Nanobody mutations at the interface with a Dinophyceae protein-tyrosine-phosphatase

The target was a protein-tyrosine-phosphatase from Dinophyceae, possibly a single domain of it: MLSWCKRACFEDDGVHYLRVPVRDEQGADLLTHLGDAVDFIDSALAAGGVVLVHCKHGQSRSASVVAAWLMKANGWNPQQSLAHLKHCRPRVSPNCGFLRQLELFYESLS

The starting nanobody, numbered sequentially along the chain, was: EVQLVESGGGLVQPGGSLRLSCTTSTSLSSIKLVGWYRQAPGKQRELVASISSRGRLFYADSMKGRFTISRDNARNTVFLEMNNLTTEDTAVYYCNAVVRKRRYSFYEYWGQGTQVTVSS

All structures and binding effects described here were predicted by computation, not measured.

The first variant combined Tyr104Phe and Phe106Tyr in the nanobody's CDR3. Tyr104 had rested against the target's Gly35 and Phe105, and Phe106 against its Leu31, Leu104 and Ser108. The pair was predicted to be damaging. No reliable bound arrangement emerged, so there were no new contacts to explain the loss.

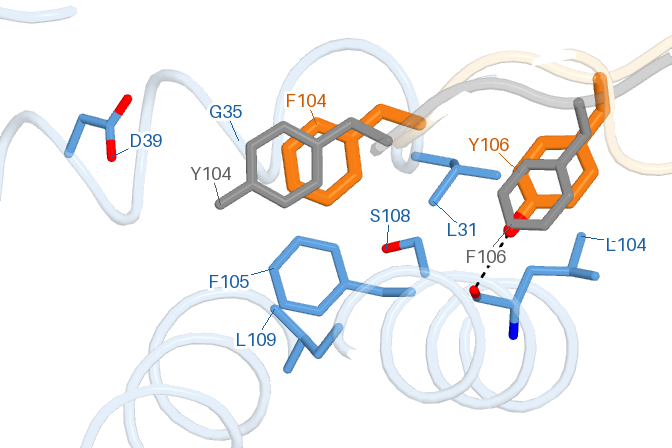
Tyr104Phe and Phe106Tyr near target Leu31, Gly35, Leu104 and Phe105, with old side chains gray, new ones orange and target residues blue. Dashes in these pictures mark polar contacts in a single prediction; the description keeps to bonds found in a majority of the models.

Leu33Glu in CDR1 came with Ser50Thr in CDR2. Leu33 had lain against the target's Arg100 and Leu104, while Ser50 only grazed that arginine. These mutations were expected to hurt. Glu33 formed a salt bridge and Thr50 a hydrogen bond with target Arg100, but the nanobody shifted, and its Tyr37 and Leu47 lost their own bond and contact with the arginine. The new polar partners may have displaced a better arrangement.

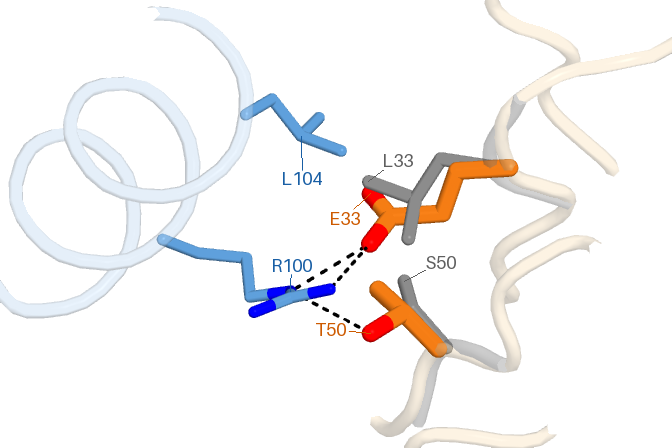
Leu33Glu and Ser50Thr with target Arg100 and Leu104, the old nanobody overlaid on the new pose.

Phe106Tyr was then made alone, adding a hydroxyl to the ring beside target Leu31, Leu104 and Ser108. It was predicted to be severely damaging. Again the complex could not be modelled with confidence. The starting loop apparently accommodated the hydroxyl poorly, though the cause was unclear.

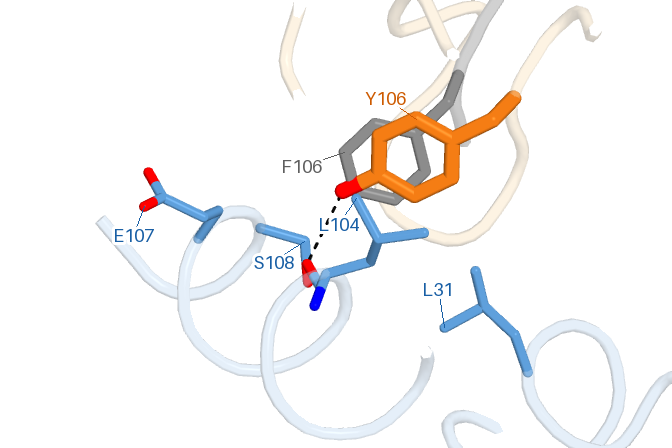
Phe106Tyr with target Leu31, Leu104, Glu107 and Ser108.

Arg103Asp reversed a CDR3 charge that sat near the like charge of target Lys72. The prediction was that it would be tolerated, with little change. Asp103 merely brushed target Ser108, suggesting that the apparent repulsion had cost little.

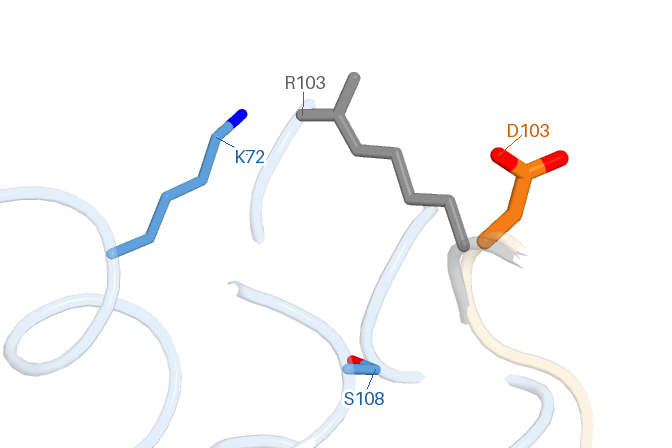
Arg103Asp with target Lys72 and Ser108.

Arg54Glu and Arg100Ala replaced two nanobody arginines. Arg54, in CDR2, had formed salt bridges with the target's Glu103 and Glu107, bonded to its Gln79 and touched its Tyr106. The CDR3 arginine had hydrogen-bonded to the backbone of target Ser108 and Ser110. Together the mutations were expected to hurt. Glu54 faced both glutamates with a like charge and Ala100 made no lasting contact, either of which could account for the loss.

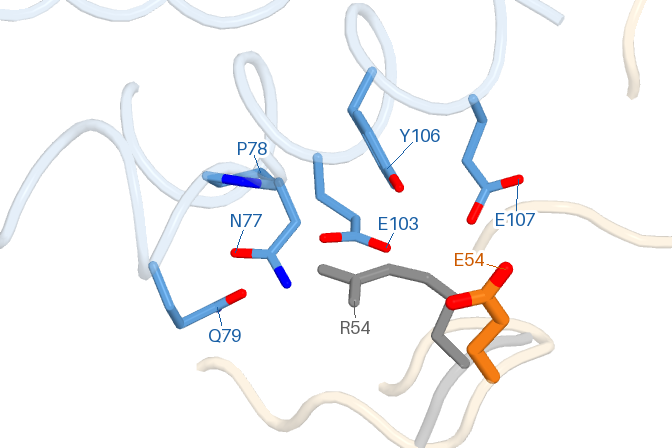
Arg54Glu with target Gln79, Glu103, Tyr106 and Glu107.

Next came Val98Pro with Tyr104Phe, both in CDR3. Val98 had touched target Leu104, and Tyr104 had covered target Gly35 and Phe105. This combination was predicted to be advantageous and became the parent sequence. Both positions kept their contacts, and Phe104 also reached target Ser108. The nanobody's Arg56 gained a salt bridge to target Glu103, although several other polar contacts disappeared. Proline restricts the backbone and may have steadied the loop, but the variant did not separate the two mutations.

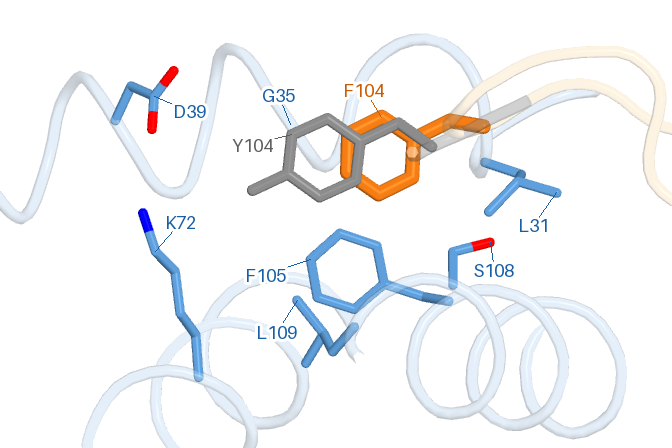
Tyr104Phe with target Gly35, Phe105, Ser108 and Leu109.

Tyr59Arg in CDR2 was paired with Phe106Ser. Tyr59 had only skimmed target Cys96, whereas Phe106 sat on target Leu31 and Leu104. The variant was expected to hurt badly, and it gave no dependable model of the complex. Taking a large ring away from two leucines seemed the likelier cause, although the added charge could have contributed.

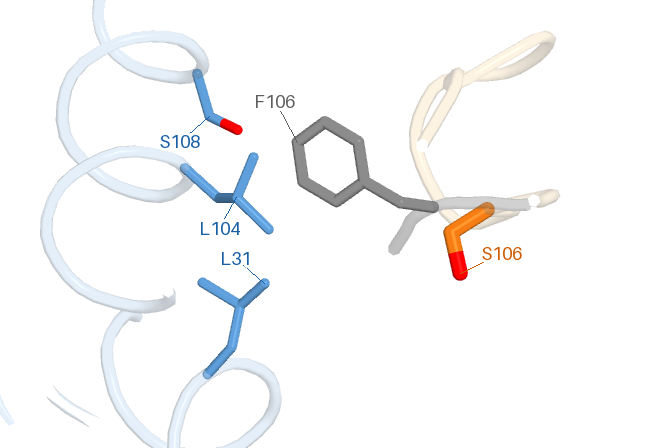
Phe106Ser with target Leu31, Leu104 and Ser108, the variant overlaid on the earlier pose.

In the following variant, Ser105Arg accompanied Phe106Tyr. Ser105 had no stable contact with the target, and Phe106 lay on its Leu31 and Leu104. The two were predicted to be advantageous and were carried into the parent sequence. Arg105 reached target Thr32. Tyr106 kept both leucine contacts, touched target Ser108 and hydrogen-bonded to the backbone of target Leu104, while the nanobody's Phe104 gained a backbone bond to that serine. Since the same tyrosine had been damaging earlier, its effect probably depended on its surroundings, which now included the nanobody's Pro98 and Arg105.

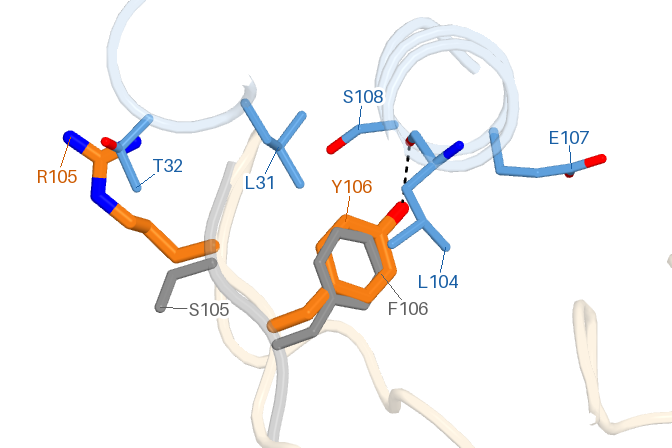
Phe106Tyr and Ser105Arg with target Leu31, Thr32, Leu104 and Ser108.

Phe104Leu and Tyr106Leu made two CDR3 rings aliphatic. Phe104 had spanned the target's Gly35, Phe105, Ser108 and Leu109, and Tyr106 had made the leucine contacts and backbone bond just described. The predicted effect was highly damaging, and the nanobody could not be placed reliably. Hydrophobicity alone was apparently insufficient, perhaps because leucine lacks the broad face of a ring.

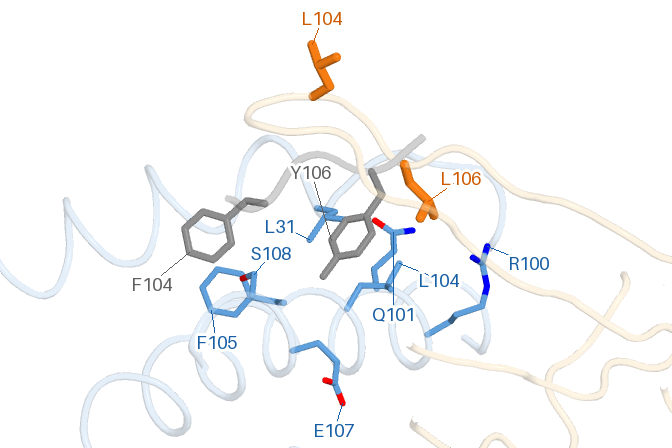
Tyr106Leu and Phe104Leu with target Leu31, Leu104, Phe105 and Ser108.

Phe58Val shrank a CDR2 residue that leaned on target Leu99 and Glu103. It was expected to help, and the parent sequence took it on. Val58 touched target Cys96 and Leu99, leaving the glutamate, and the nanobody's Arg56 gained contacts with target Asn77 and Pro78. The compact side chain probably fitted this nonpolar spot better and let the neighboring arginine settle.

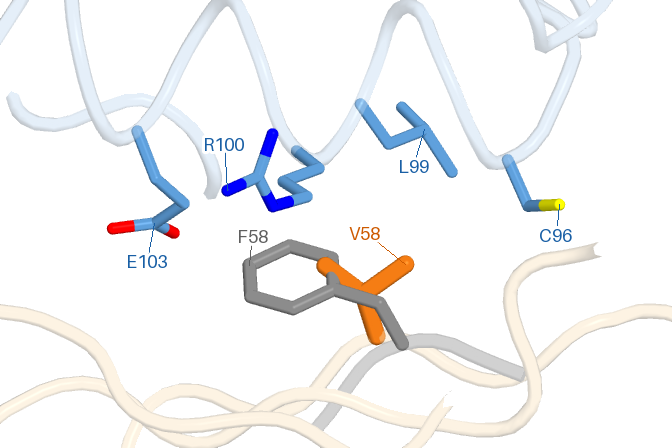
Phe58Val with target Cys96, Leu99, Arg100 and Glu103.

Ser50Leu and Val58Pro were tried together in CDR2, where Ser50 lay at the edge of target Arg100 and Val58 met target Cys96 and Leu99. The pair was predicted to be damaging. Leu50 pressed against the arginine, but the framework residues Tyr37 and Leu47 lost their packing with it. Pro58 left valine's site and only grazed target Gln79. Crowding at the arginine or a distorted CDR2 backbone could each have been responsible.

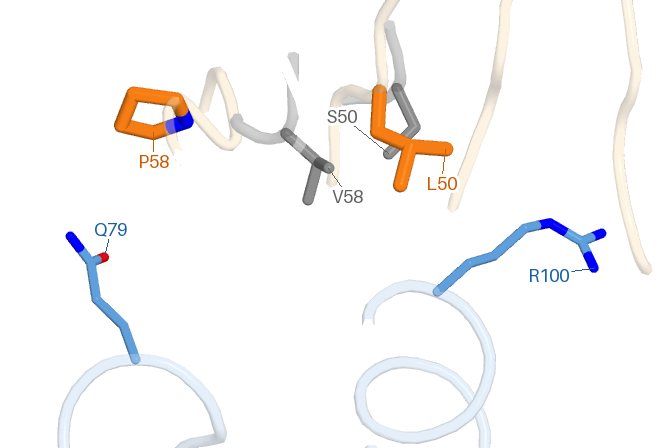
Val58Pro and Ser50Leu with target Gln79 and Arg100, the old nanobody overlaid on the new pose.

Leu33Gln put an amide where leucine had touched the target's Arg100, Glu103 and Leu104. This single mutation was expected to hurt. Gln33 hydrogen-bonded to both the side chain and backbone of target Arg100, yet the nanobody's Arg56 lost its salt bridge to target Glu107 and some packing. As with glutamate earlier, new polar bonds did not seem to make up for a well-fitted nonpolar side chain.

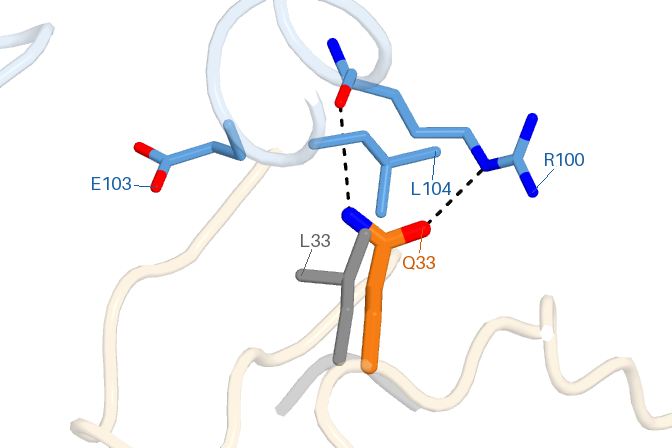
Leu33Gln with target Arg100, Glu103 and Leu104.

Another CDR3 variant carried Arg100Asn and Tyr106Met. The nanobody's arginine had bonded to the backbone of target Ser108, and its tyrosine, lying on target Leu31 and Leu104, had bonded to the latter and to Ser108. A damaging effect was predicted. Asn100 held no consistent contact, and Met106 kept the leucines but none of the hydrogen bonds. Both mutations probably loosened the hold on this end of the target helix.

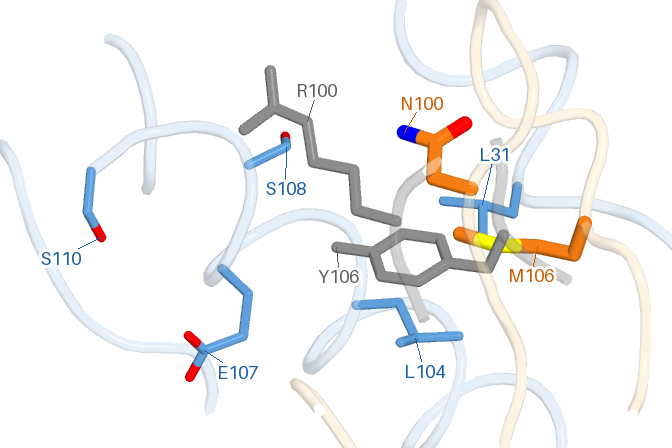
Tyr106Met and Arg100Asn with target Leu31, Leu104, Ser108 and Ser110.

Arg56Asp was combined with Tyr106Phe. Arg56 had stretched across the target's Asn77, Pro78 and Tyr106 and formed salt bridges with its Glu103 and Glu107, while the nanobody's tyrosine bonded to target Leu104 and Ser108. The variant was expected to hurt. Asp56 touched target Gln79 and put a like charge near Glu103, and Phe106 kept only the leucine contacts. The nanobody's Arg54 took over the bridge to target Glu103, apparently without offsetting these losses.

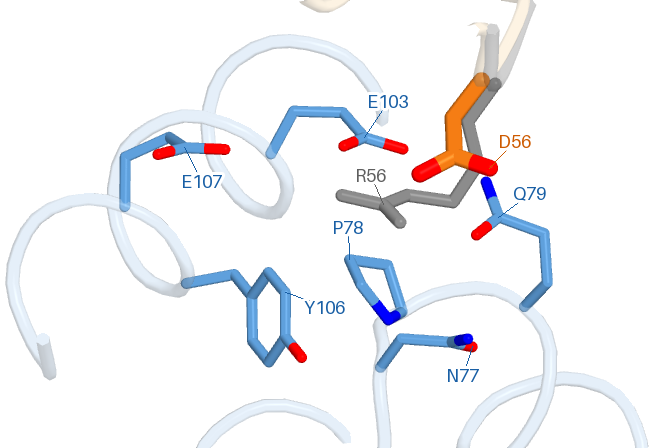
Arg56Asp with target Asn77, Pro78, Glu103, Tyr106 and Glu107.

Arg100Lys and Arg103Val altered the CDR3 arginine bonded to target Ser108 and the one that lightly touched target Ser108 and Leu109. Both together were predicted to be tolerated, and the parent sequence was kept. Lys100 still lay against the serine, without the backbone bond, and Val103 remained peripheral. That particular bond therefore appeared dispensable.

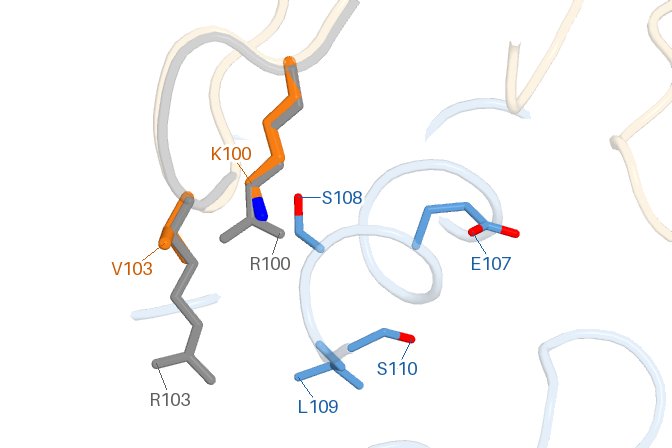
Arg100Lys and Arg103Val with target Glu107, Ser108, Leu109 and Ser110.

Phe104Tyr and Tyr106Gln changed the ring on target Gly35, Phe105, Ser108 and Leu109 and the hydrogen-bonding ring on target Leu31 and Leu104. They were predicted to be very damaging. Tyr104 stayed on much the same patch, trading Leu109 for Leu31 and losing its backbone bond, while Gln106 scarcely reached the leucines and made no hydrogen bonds. The loss of the ring at position 106 was the more plausible cause.

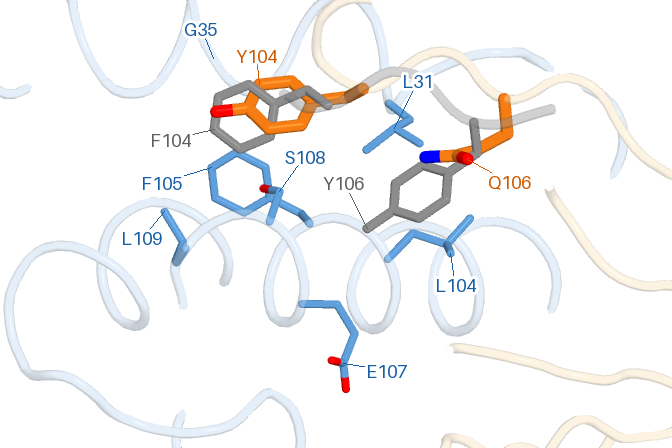
Phe104Tyr and Tyr106Gln with target Leu31, Gly35, Leu104, Phe105 and Ser108.

Val58Phe with Phe104Tyr restored two starting residues, replacing the valine on target Cys96 and Leu99 and the phenylalanine centered on target Gly35 and Phe105. The reversions were expected to hurt considerably. Phe58 exchanged target Cys96 for Glu103, and the nanobody's Leu33, Tyr37 and Arg56 each lost a contact. Tyr104 gave up only target Leu109. The wider disturbance suggested that bulk at position 58 was the main problem.

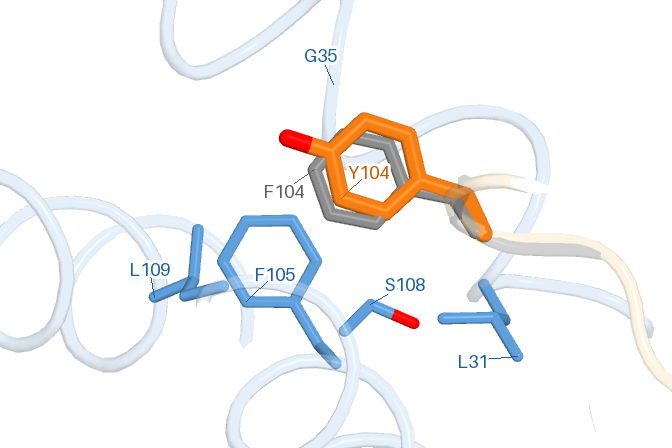
Phe104Tyr with target Gly35, Phe105, Ser108 and Leu109.

Phe104Tyr was also made by itself, on the ring covering target Gly35, Phe105, Ser108 and Leu109. It was predicted to be tolerated, with no clear gain or loss, and was not adopted. Tyr104 kept everything except the Leu109 contact. This pointed to Tyr106Gln and Val58Phe as the main causes of the two preceding losses, and hinted that Val98Pro had supplied the earlier gain.

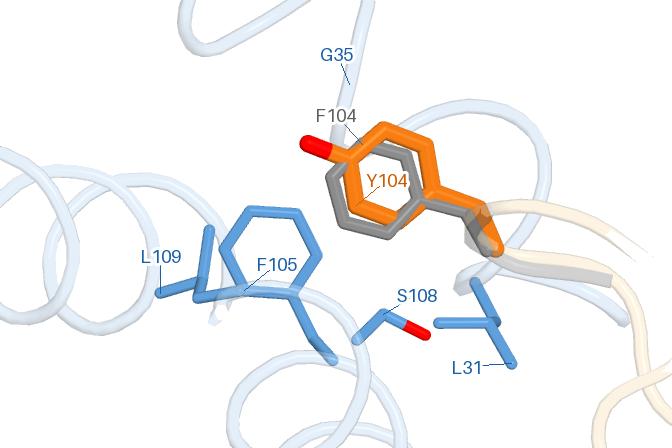
The single mutation Phe104Tyr with target Leu31, Gly35, Phe105, Ser108 and Leu109.

The best design was the parent sequence carrying Phe58Val, Val98Pro, Tyr104Phe, Ser105Arg and Phe106Tyr. It was predicted to be far better than the starting nanobody, with a confidently modelled interface: EVQLVESGGGLVQPGGSLRLSCTTSTSLSSIKLVGWYRQAPGKQRELVASISSRGRLVYADSMKGRFTISRDNARNTVFLEMNNLTTEDTAVYYCNAPVRKRRFRYYEYWGQGTQVTVSS

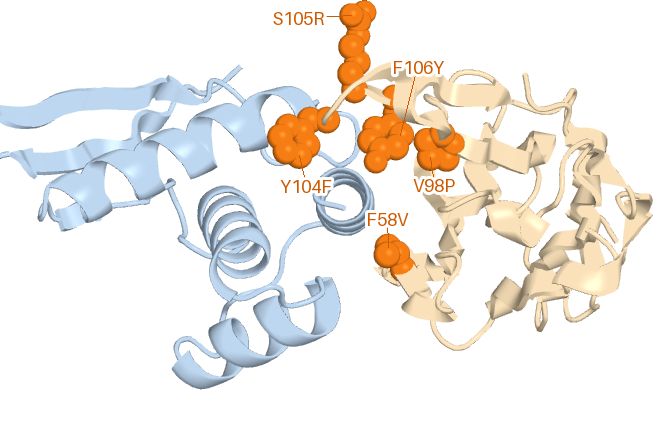
The final complex, with the target pale blue, the nanobody pale orange and the mutated side chains as orange spheres.

Overall, the predictions favored a binder that covered the target's helical patch around Leu31, Gly35, Leu104, Phe105 and Ser108 with two aromatic rings. Nanobody position 104 accepted phenylalanine or tyrosine. Position 106 did best as a hydrogen-bonding tyrosine, but only in the loop that also held Pro98 and Arg105. The preferred designs had leucine at 33, a compact valine at 58 against target Cys96 and Leu99, and arginine at 56 facing target Glu103 and Glu107. The nanobody's Tyr37, Leu47, Asn96 and Glu108 surrounded target Arg100 with packing, hydrogen bonds and a salt bridge, though none was mutated. A long basic side chain seemed sufficient at nanobody position 100, and position 103 was permissive.

The predictions disfavored polar replacements for the nanobody's Leu33 and a bulky ring at 58. From combined mutations only, they also argued against nonaromatic residues at 106, acidic residues at 54 or 56, short ones at 100, larger ones at 50 and proline at 58.